# Shaping a minibinder against an Acidilobus Jab1/MPN protein

The target is a predicted metalloprotease from Acidilobus that contains a Jab1/MPN domain: MRSLVIGRGLAEHLRMLSMGRSEETGLCLGIGNRVLALEPAENVLRSPTEFMANPLDIVAGYAVAENLGVEVVALYHTHPGGLPVPSDKDAEGMRLWPLPWIIASRSGLRAWVLSNDAPEEIAIEIV

The starting design is a 64-residue minibinder: MTKEELKRFIRRLNELFNELAEEKKDYDEFIEELNRAIRIIVETPDDTVLLIKVEDGKLKIYEL

Predicted structure:
């Protein structure tokens, strides 16, 4: 089973973001299965239930990854007032952007990959 | 992250920002927008988090 590794500081930061009013999103930069940094992307919808990342922020995140010698290893977004489980819209997004997705809520972080065209949970290790 | 990884990230980001500042003379509006878009959140060895971004043409680091 595939897993992700994320530090306590970044994990707690994602949980704090999930307490906001709208969905927050961005890129997870790292190496292999290890998340080393977050690159926030503006949610242009400013919605508590869906997100659309500002494309300039995405371009900037990939440029930073290249400069740092790391990769985009996952995407993140938050569910204010929800569960860390992909919605149908999230599943559609995963089909277009088939990286692991970290979904954060007040209750914690869960990670997901697309498997046989459906989200499948993977382990997330907080270190 | 390790202290060495954090030092490498900060060094590389500073190099990127210096490179973008040099290019700004020719592409001022685009570089300004790109600098505003570059925001990196990293953790320290003590499990705190830093925000690294460009402000006033300089790389700034804030503890969150």
């Amino acid at each position: 089973m595939r897993s992700l590794v994320i530090g306590r500081g970044l994990a707690e930061h994602l949980r704090m973001l999930s307490m906001g009013r709208s969905e927050e999103t961005g890129l997870c930069l790292g190496i292999g299965n290890r998340v080393l940094a977050l690159e926030p992307a503006e949610n242009v919808l400013r919605s508590p239930t869906e997100f659309m990342a500002n494309p300039l922020d995405i371009v900037a995140g990939y440029a930073v990854a290249e400069n740092l010698g790391v990769e985009v290893v996952a995407l993140y977004h938050t569910h204010p007032g929800g569960l860390p489980v992909p919605s149908d819209k999230d599943a559609e997004g995963m089909r277009l952007w088939p990286l692991p997705w970290i979904i954060a809520s007040r209750s914690g972080l869960r990670a997901w990959v697309l498997s046989n065209d459906a989200p499948e949970e993977i382990a997330i290790e907080i270190v | 992250m390790t202290k060495e990884e954090l030092k490498r990230f900060i060094r590389r980001l500073n190099e990127l920002f210096n490179e973008l500042a040099e290019e700004k003379k020719d592409y001022d509006e685009f570089i300004e927008e790109l600098n505003r878009a570059i925001r990196i959140i990293v953790e320290t060895p003590d499990d705190t988090v830093l925000l690294i971004k460009v402000e006033d043409g300089k790389l700034k680091i804030y503890e969150l």

At the site, the binder's first helix lies against target V64, N67 and L68, and its second helix approaches target L56 and D57. Its first strand runs along target A37 to P40 and reaches toward target G7 to H13.

All structures here are modeled, and every effect on binding is an estimate that no experiment has tested. Each mutant is built from and compared with the template, the best design so far.

## Helix 1 and its surroundings

What do R8L, R12I, E33Q and V49L do together? In helix 1, R8 and R12 hydrogen-bond to the backbone of target L68 and N67, respectively. E33 in helix 2 grazes target L56, and V49 in strand 2 rests on target G9, L10 and H13. The mutant is computed to be strongly unfavorable, with no reliable pose. Losing the arginines' hydrogen bonds may matter, but four simultaneous changes obscure the cause.

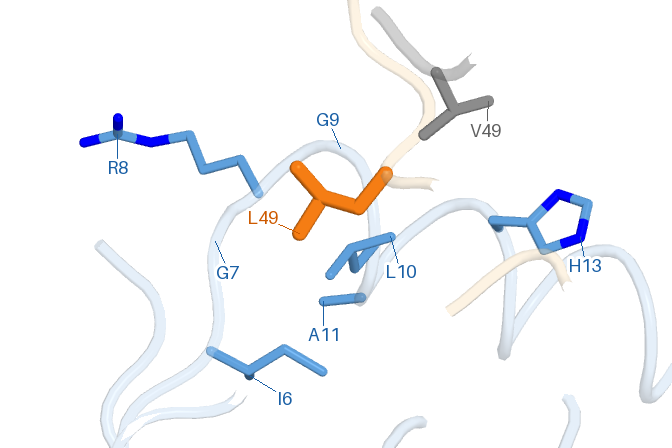
V49L overlaid on the template's pose near target G9, L10 and H13, with the old side chain gray, the new one orange and target residues blue. Throughout, dashed lines are the polar contacts of just the one model drawn; the text follows the consensus of the predictions, so the two can differ.

Does N18D matter, at a helix 1 position with no lasting target contact? It is computed to be about neutral. The aspartate finds no partner either, which probably explains why its charge makes so little difference. The template stays.

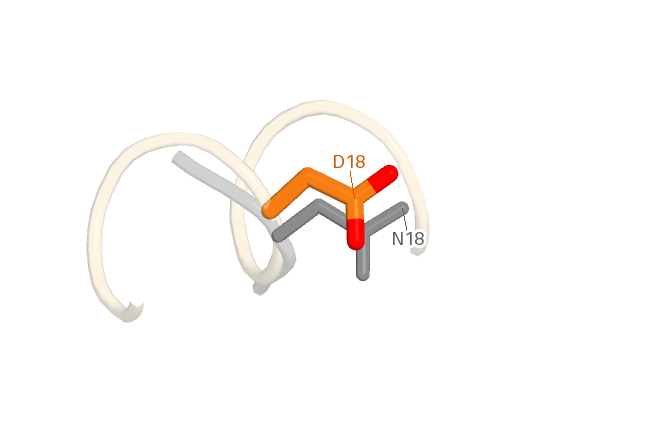
N18D, with no target residue near enough to draw.

What about L16Y, I38F and D47G? L16 in helix 1 lies on target V64 and N67, I38 in a loop also touches target V64, and D47 in strand 2 forms a salt bridge with target R8. This combination is computed to be favorable and becomes the template. Y16 keeps leucine's partners, F38 makes no steady contact, and G47 only brushes target G9. The broad tyrosine ring may cover the target helix better, though its share is not isolated. The salt bridge appears dispensable.

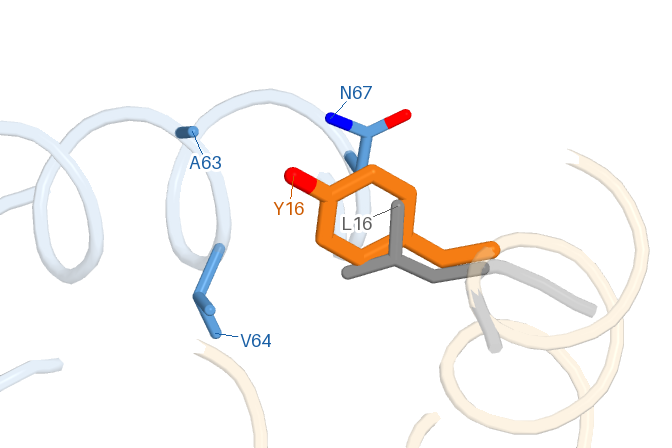
L16Y beside target A63, V64 and N67.

How does helix 1 respond to L13A and E19R? L13 sits against target L68, while E19 scarcely reaches target N67. The pair is computed to be favorable, and both mutations carry forward. A13 still touches target L68, Y16 now does too, and R19 hydrogen-bonds to target N67. Alanine may leave room for the ring while arginine supplies a long-reaching donor.

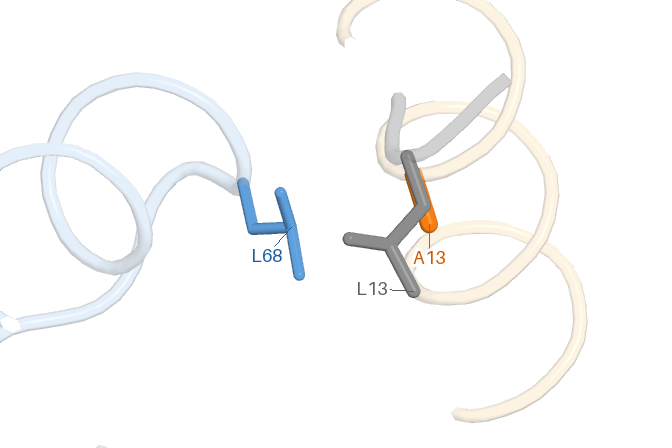
L13A beside target L68.

Next, what happens with M1R and F9I? The terminal M1 covers target L36, and F9 in helix 1 nestles among target A37, L68 and V70. The result is computed to be strongly unfavorable, and no dependable pose emerges. A charge and a smaller, branched side chain could each disturb this hydrophobic patch.

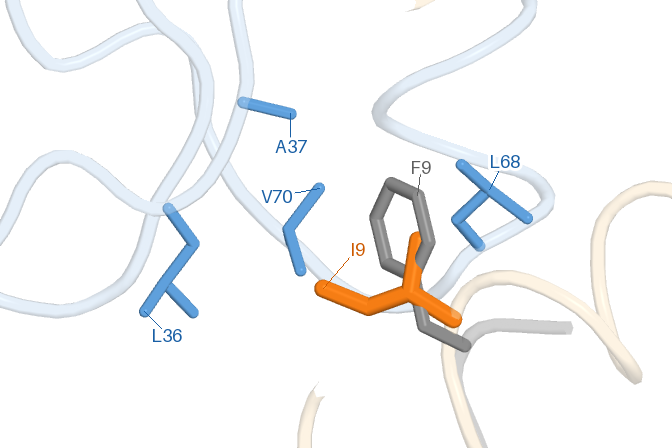
F9I near target L36, A37, L68 and V70.

## The strand edge and the flanking helices

What follows from I40V, I41T and E43I in strand 1? I40 touches target V64. I41 lies on target H13 and P40 and pairs, backbone to backbone, with target L38. E43 fits against target G7, G9 and L10, hydrogen-bonding to the backbone of the last two. The trio is computed to be strongly unfavorable and cannot be placed with confidence. Isoleucine cannot make glutamate's side-chain hydrogen bonds, and the other two mutations shrink hydrophobic contacts, so any could contribute.

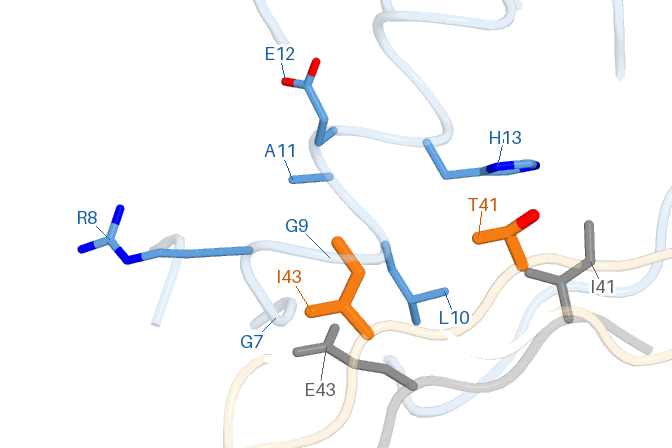
E43I and I41T overlaid on the template's pose near target G9, L10 and H13.

Suppose leucine returns through Y16L, along with K24A? Y16 now spans target V64, N67 and L68, whereas K24, also in helix 1, has no regular partner. This mutant is computed to be strongly unfavorable. L16 retains target V64 and N67, but both it and A13 lose target L68, and A24 remains out of contact. Losing the ring is the likelier cause, although K24A could affect the binder itself.

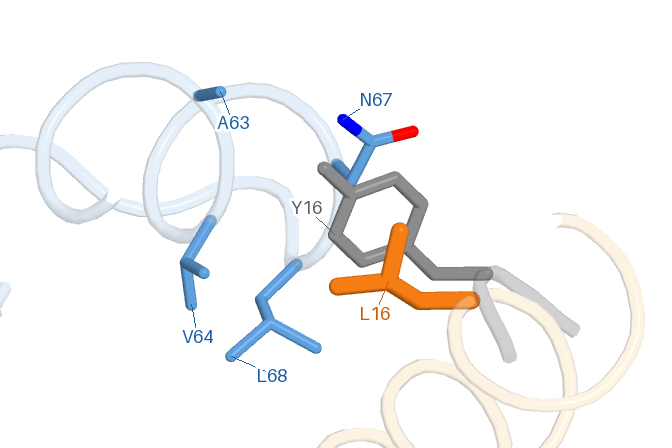
Y16L beside target A63, V64, N67 and L68.

How do R36V and E43W fare? R36 in helix 2 leans on target L56 and forms a salt bridge with target D57, while E43 bonds to the target backbone at G9 and L10. They are computed to be strongly unfavorable, leaving the pose uncertain. Valine gives up the charge pair, and tryptophan puts a bulky ring where a carboxylate accepted hydrogen bonds. Either could be costly.

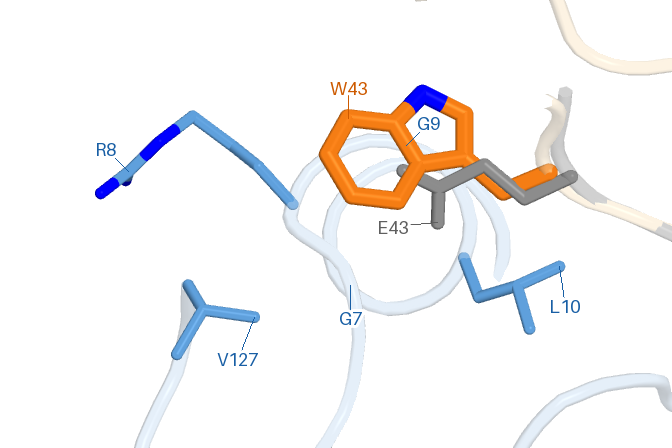
E43W near target G7, R8, G9 and L10.

What does A37K do alone? The binder's A37, in helix 2, only skims target E39, A60 and V64. The mutation is computed to be unfavorable. K37 forms salt bridges with target E42 and D57, but R36 loses target L56 and D57, and F9 loses target A37. Lysine seems to compete with its neighbor and shift the binder, so new salt bridges need not be a net gain.

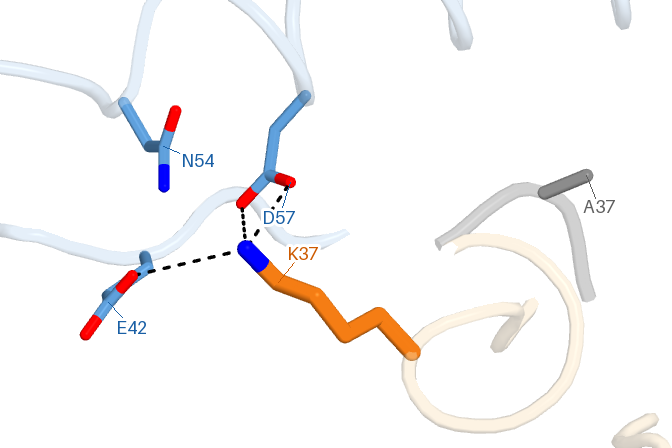
A37K near target E42, N54 and D57, with the old binder overlaid on the new pose.

And if A37Y comes with I40K, I41D and V42H? Beyond A37's light contacts, these positions supply strand 1's packing: I40 on target V64, I41 on target H13 and P40, and V42 on target A37. The set is computed to be strongly unfavorable, with no credible pose. Three consecutive polar or charged residues probably suit this largely nonpolar surface poorly, and tyrosine may add crowding.

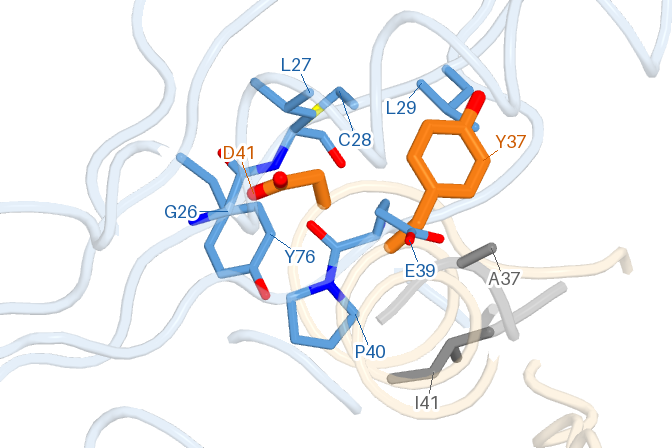
I41D and A37Y overlaid on the template's pose near target L29, E39 and P40.

What is the effect of R39E, I41Q and L64F? R39 in strand 1 forms a salt bridge with target D57, I41 holds the strand edge, and the terminal L64 just reaches target H13. Together the mutations are computed to be strongly unfavorable, and the binder finds no settled position. Glutamate may repel target D57, while glutamine offers target P40 a less hydrophobic partner.

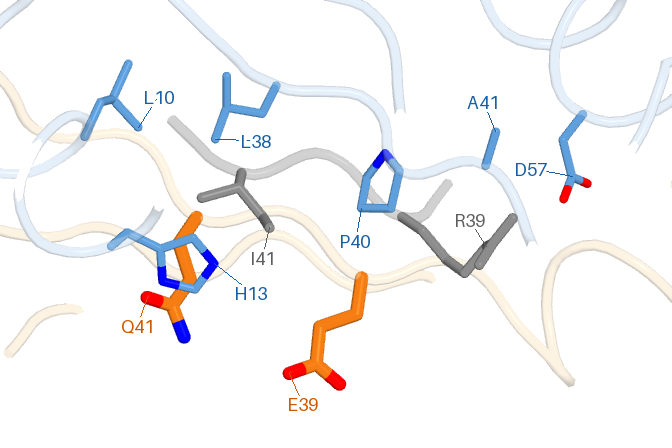
I41Q and R39E overlaid on the template's pose near target H13, L38, P40 and D57.

Where do Y16F and R36S lead? Y16 covers target V64, N67 and L68, and R36 engages target L56 and D57. This pair is computed to be strongly unfavorable. F16 keeps only the first two of its partners, S36 makes no steady contact, and F9 slips off target A37. Fresh contacts from L34 to target A60 and from F38 to target V64 do not compensate. The missing hydroxyl, the missing salt bridge or both may be responsible.

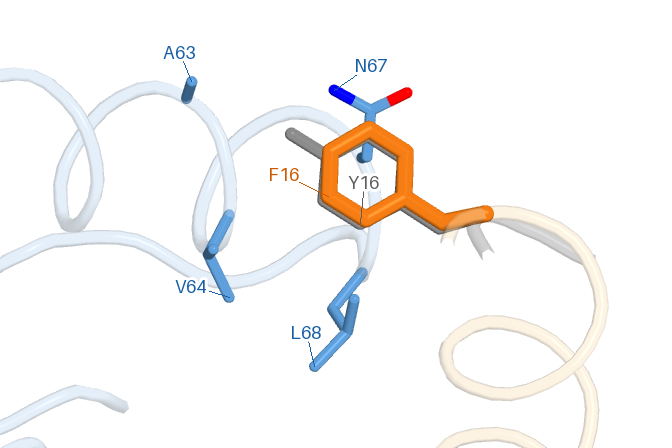
Y16F beside target A63, V64, N67 and L68.

What comes of E5K, I40H and E43K? E5 in helix 1 forms a salt bridge with target R34, I40 meets target V64, and E43 accepts hydrogen bonds from the target backbone. The outcome is computed to be strongly unfavorable, without a trustworthy pose. Both charge reversals plausibly hurt: K5 would face an arginine, and K43 cannot accept those bonds. Histidine also makes position 40 more polar.

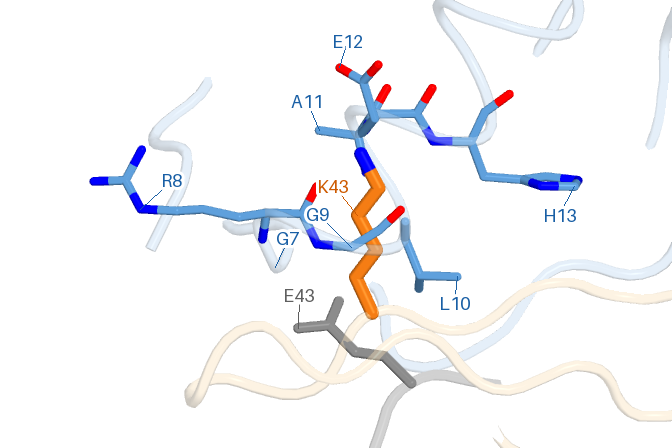
E43K overlaid on the template's pose near target G7, R8, G9 and L10.

## The hydrophobic patch and the binder's outer face

What difference does one hydroxyl make in F9Y, where the ring sits among target A37, L68 and V70? This single mutation is computed to be strongly unfavorable, and the pose becomes unreliable. The patch probably lacks room or a hydrogen-bond partner for the hydroxyl.

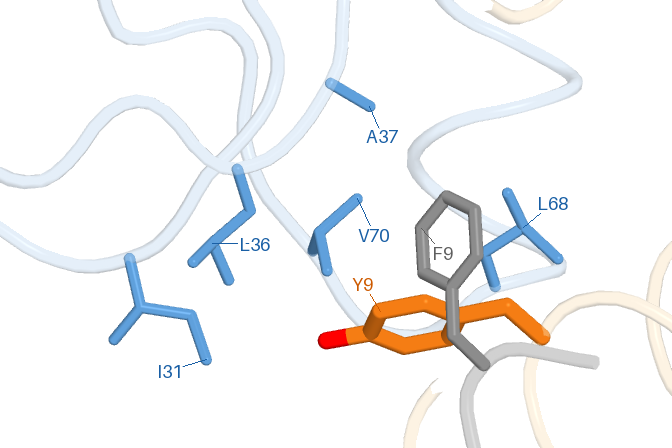
F9Y near target I31, L36, A37, L68 and V70.

What if F9I is paired with R8F? F9 occupies that same patch, while the binder's R8 has no steady contact in this template. The mutant is computed to be unfavorable. I9 only grazes target L36 and L68, F8 brushes target L68, and both A13 and Y16 lose that leucine. Isoleucine, which branches close to the backbone, may fit poorly here, consistent with its earlier appearance beside M1R.

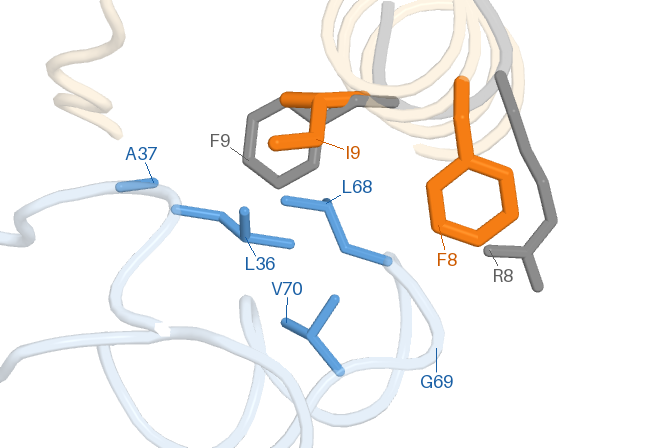
F9I and R8F near target L36, A37, L68, G69 and V70.

Does anything change with A21V, at a helix 1 position that makes no steady target contact? It is computed to be favorable and joins the template. V21 stays out of contact too, so the interface offers no explanation. Better packing within the binder is one possibility.

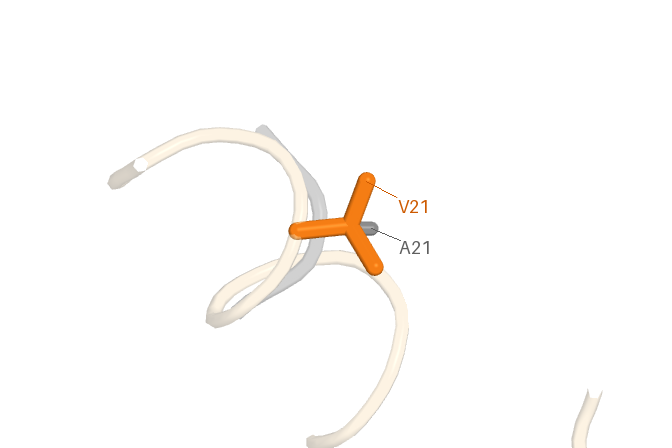
A21V, with no target residue near enough to draw.

How do F9L, N18D and I31M combine? F9 touches target A37, L68 and V70, while N18 and I31, the latter in helix 2, have no steady partners. The combination is computed to be strongly unfavorable. L9 retains only target L68, which Y16 loses, although R12 gains hydrogen bonds to the target backbone. Since N18D was neutral earlier, suspicion falls on F9L or on I31M, which might alter the binder's own packing.

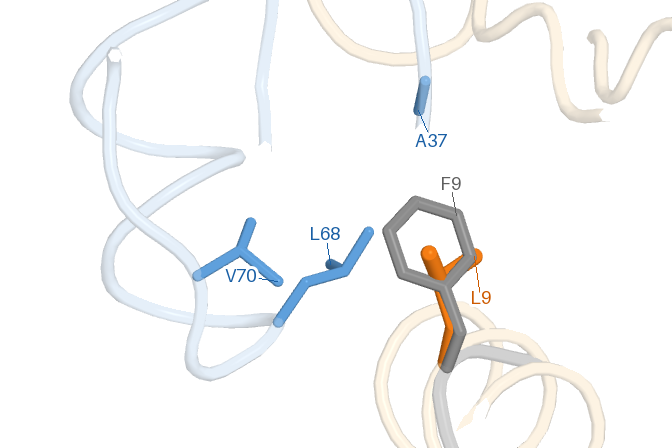
F9L near target A37, L68 and V70.

And what of F9L with K7R, D28P and D46E? F9 again starts in its hydrophobic patch, while K7 in helix 1, D28 in helix 2 and D46 in a loop lack steady target contacts. This mutant is computed to be favorable and becomes the template. L9 again touches only target L68, Y16 again loses it, and the other new residues stay out of contact. R39 packs against target P40 but loses a hydrogen bond there, and E33 comes close to the like-charged target D57. These contacts do not explain the gain. Leucine is evidently tolerated at position 9, which suggests that the previous mutant suffered from I31M or from its particular combination.

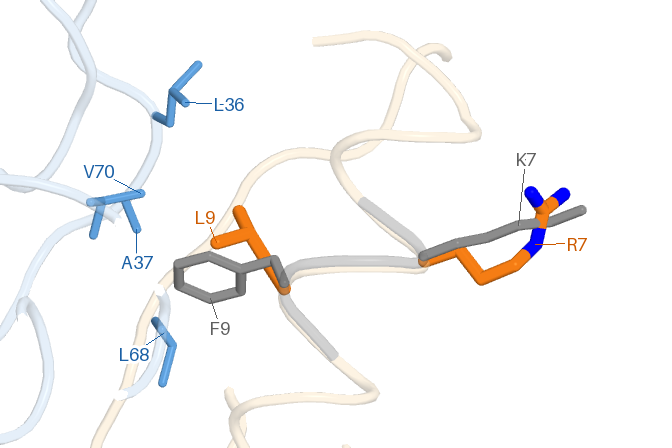
F9L and K7R, with target L36, A37, L68 and V70.

## The whole interface

This last template is the best design overall. It carries K7R, F9L, L13A, L16Y, E19R, A21V, D28P, I38F, D46E and D47G, has a confidently modeled interface, and is computed to be far more favorable than the start.

Its sequence is: MTKEELRRLIRRANEYFNRLVEEKKDYPEFIEELNRAFRIIVETPEGTVLLIKVEDGKLKIYEL

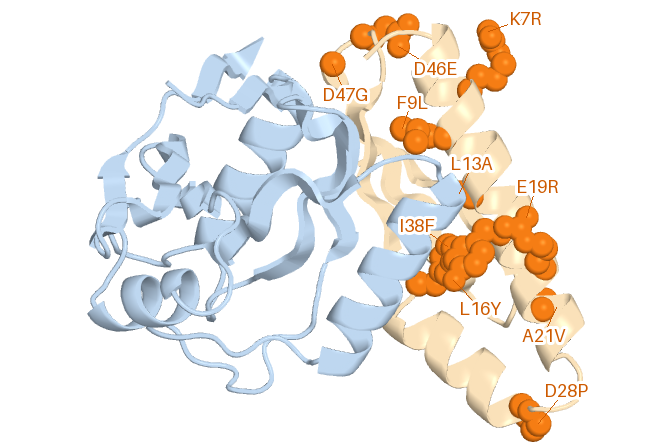
The final complex, with the target pale blue, the binder pale orange and side chains that differ from the start as orange spheres.

What, then, does this target want? Along its helix at A63 to L68, the predictions favor tyrosine at binder position 16, with alanine at 13 and an arginine at 19 that reaches target N67. Position 9 suits phenylalanine or, in the right company, leucine against target L68. Along the target's strand, they favor hydrophobic side chains at binder positions 40 to 42, with backbone pairing from I41 to target L38, and glutamate at 43 to bond with the backbone of target G9 and L10. At the edges, they favor keeping M1 on target L36, E5 opposite target R34, and R36 beside target E42 and D57.

The predictions argue most directly against tyrosine at binder position 9 and lysine at 37. Isoleucine at 9, polar replacements at 40 to 42, and charge reversals at 5, 39 and 43 also look best avoided, though that evidence comes only from mutants with several changes.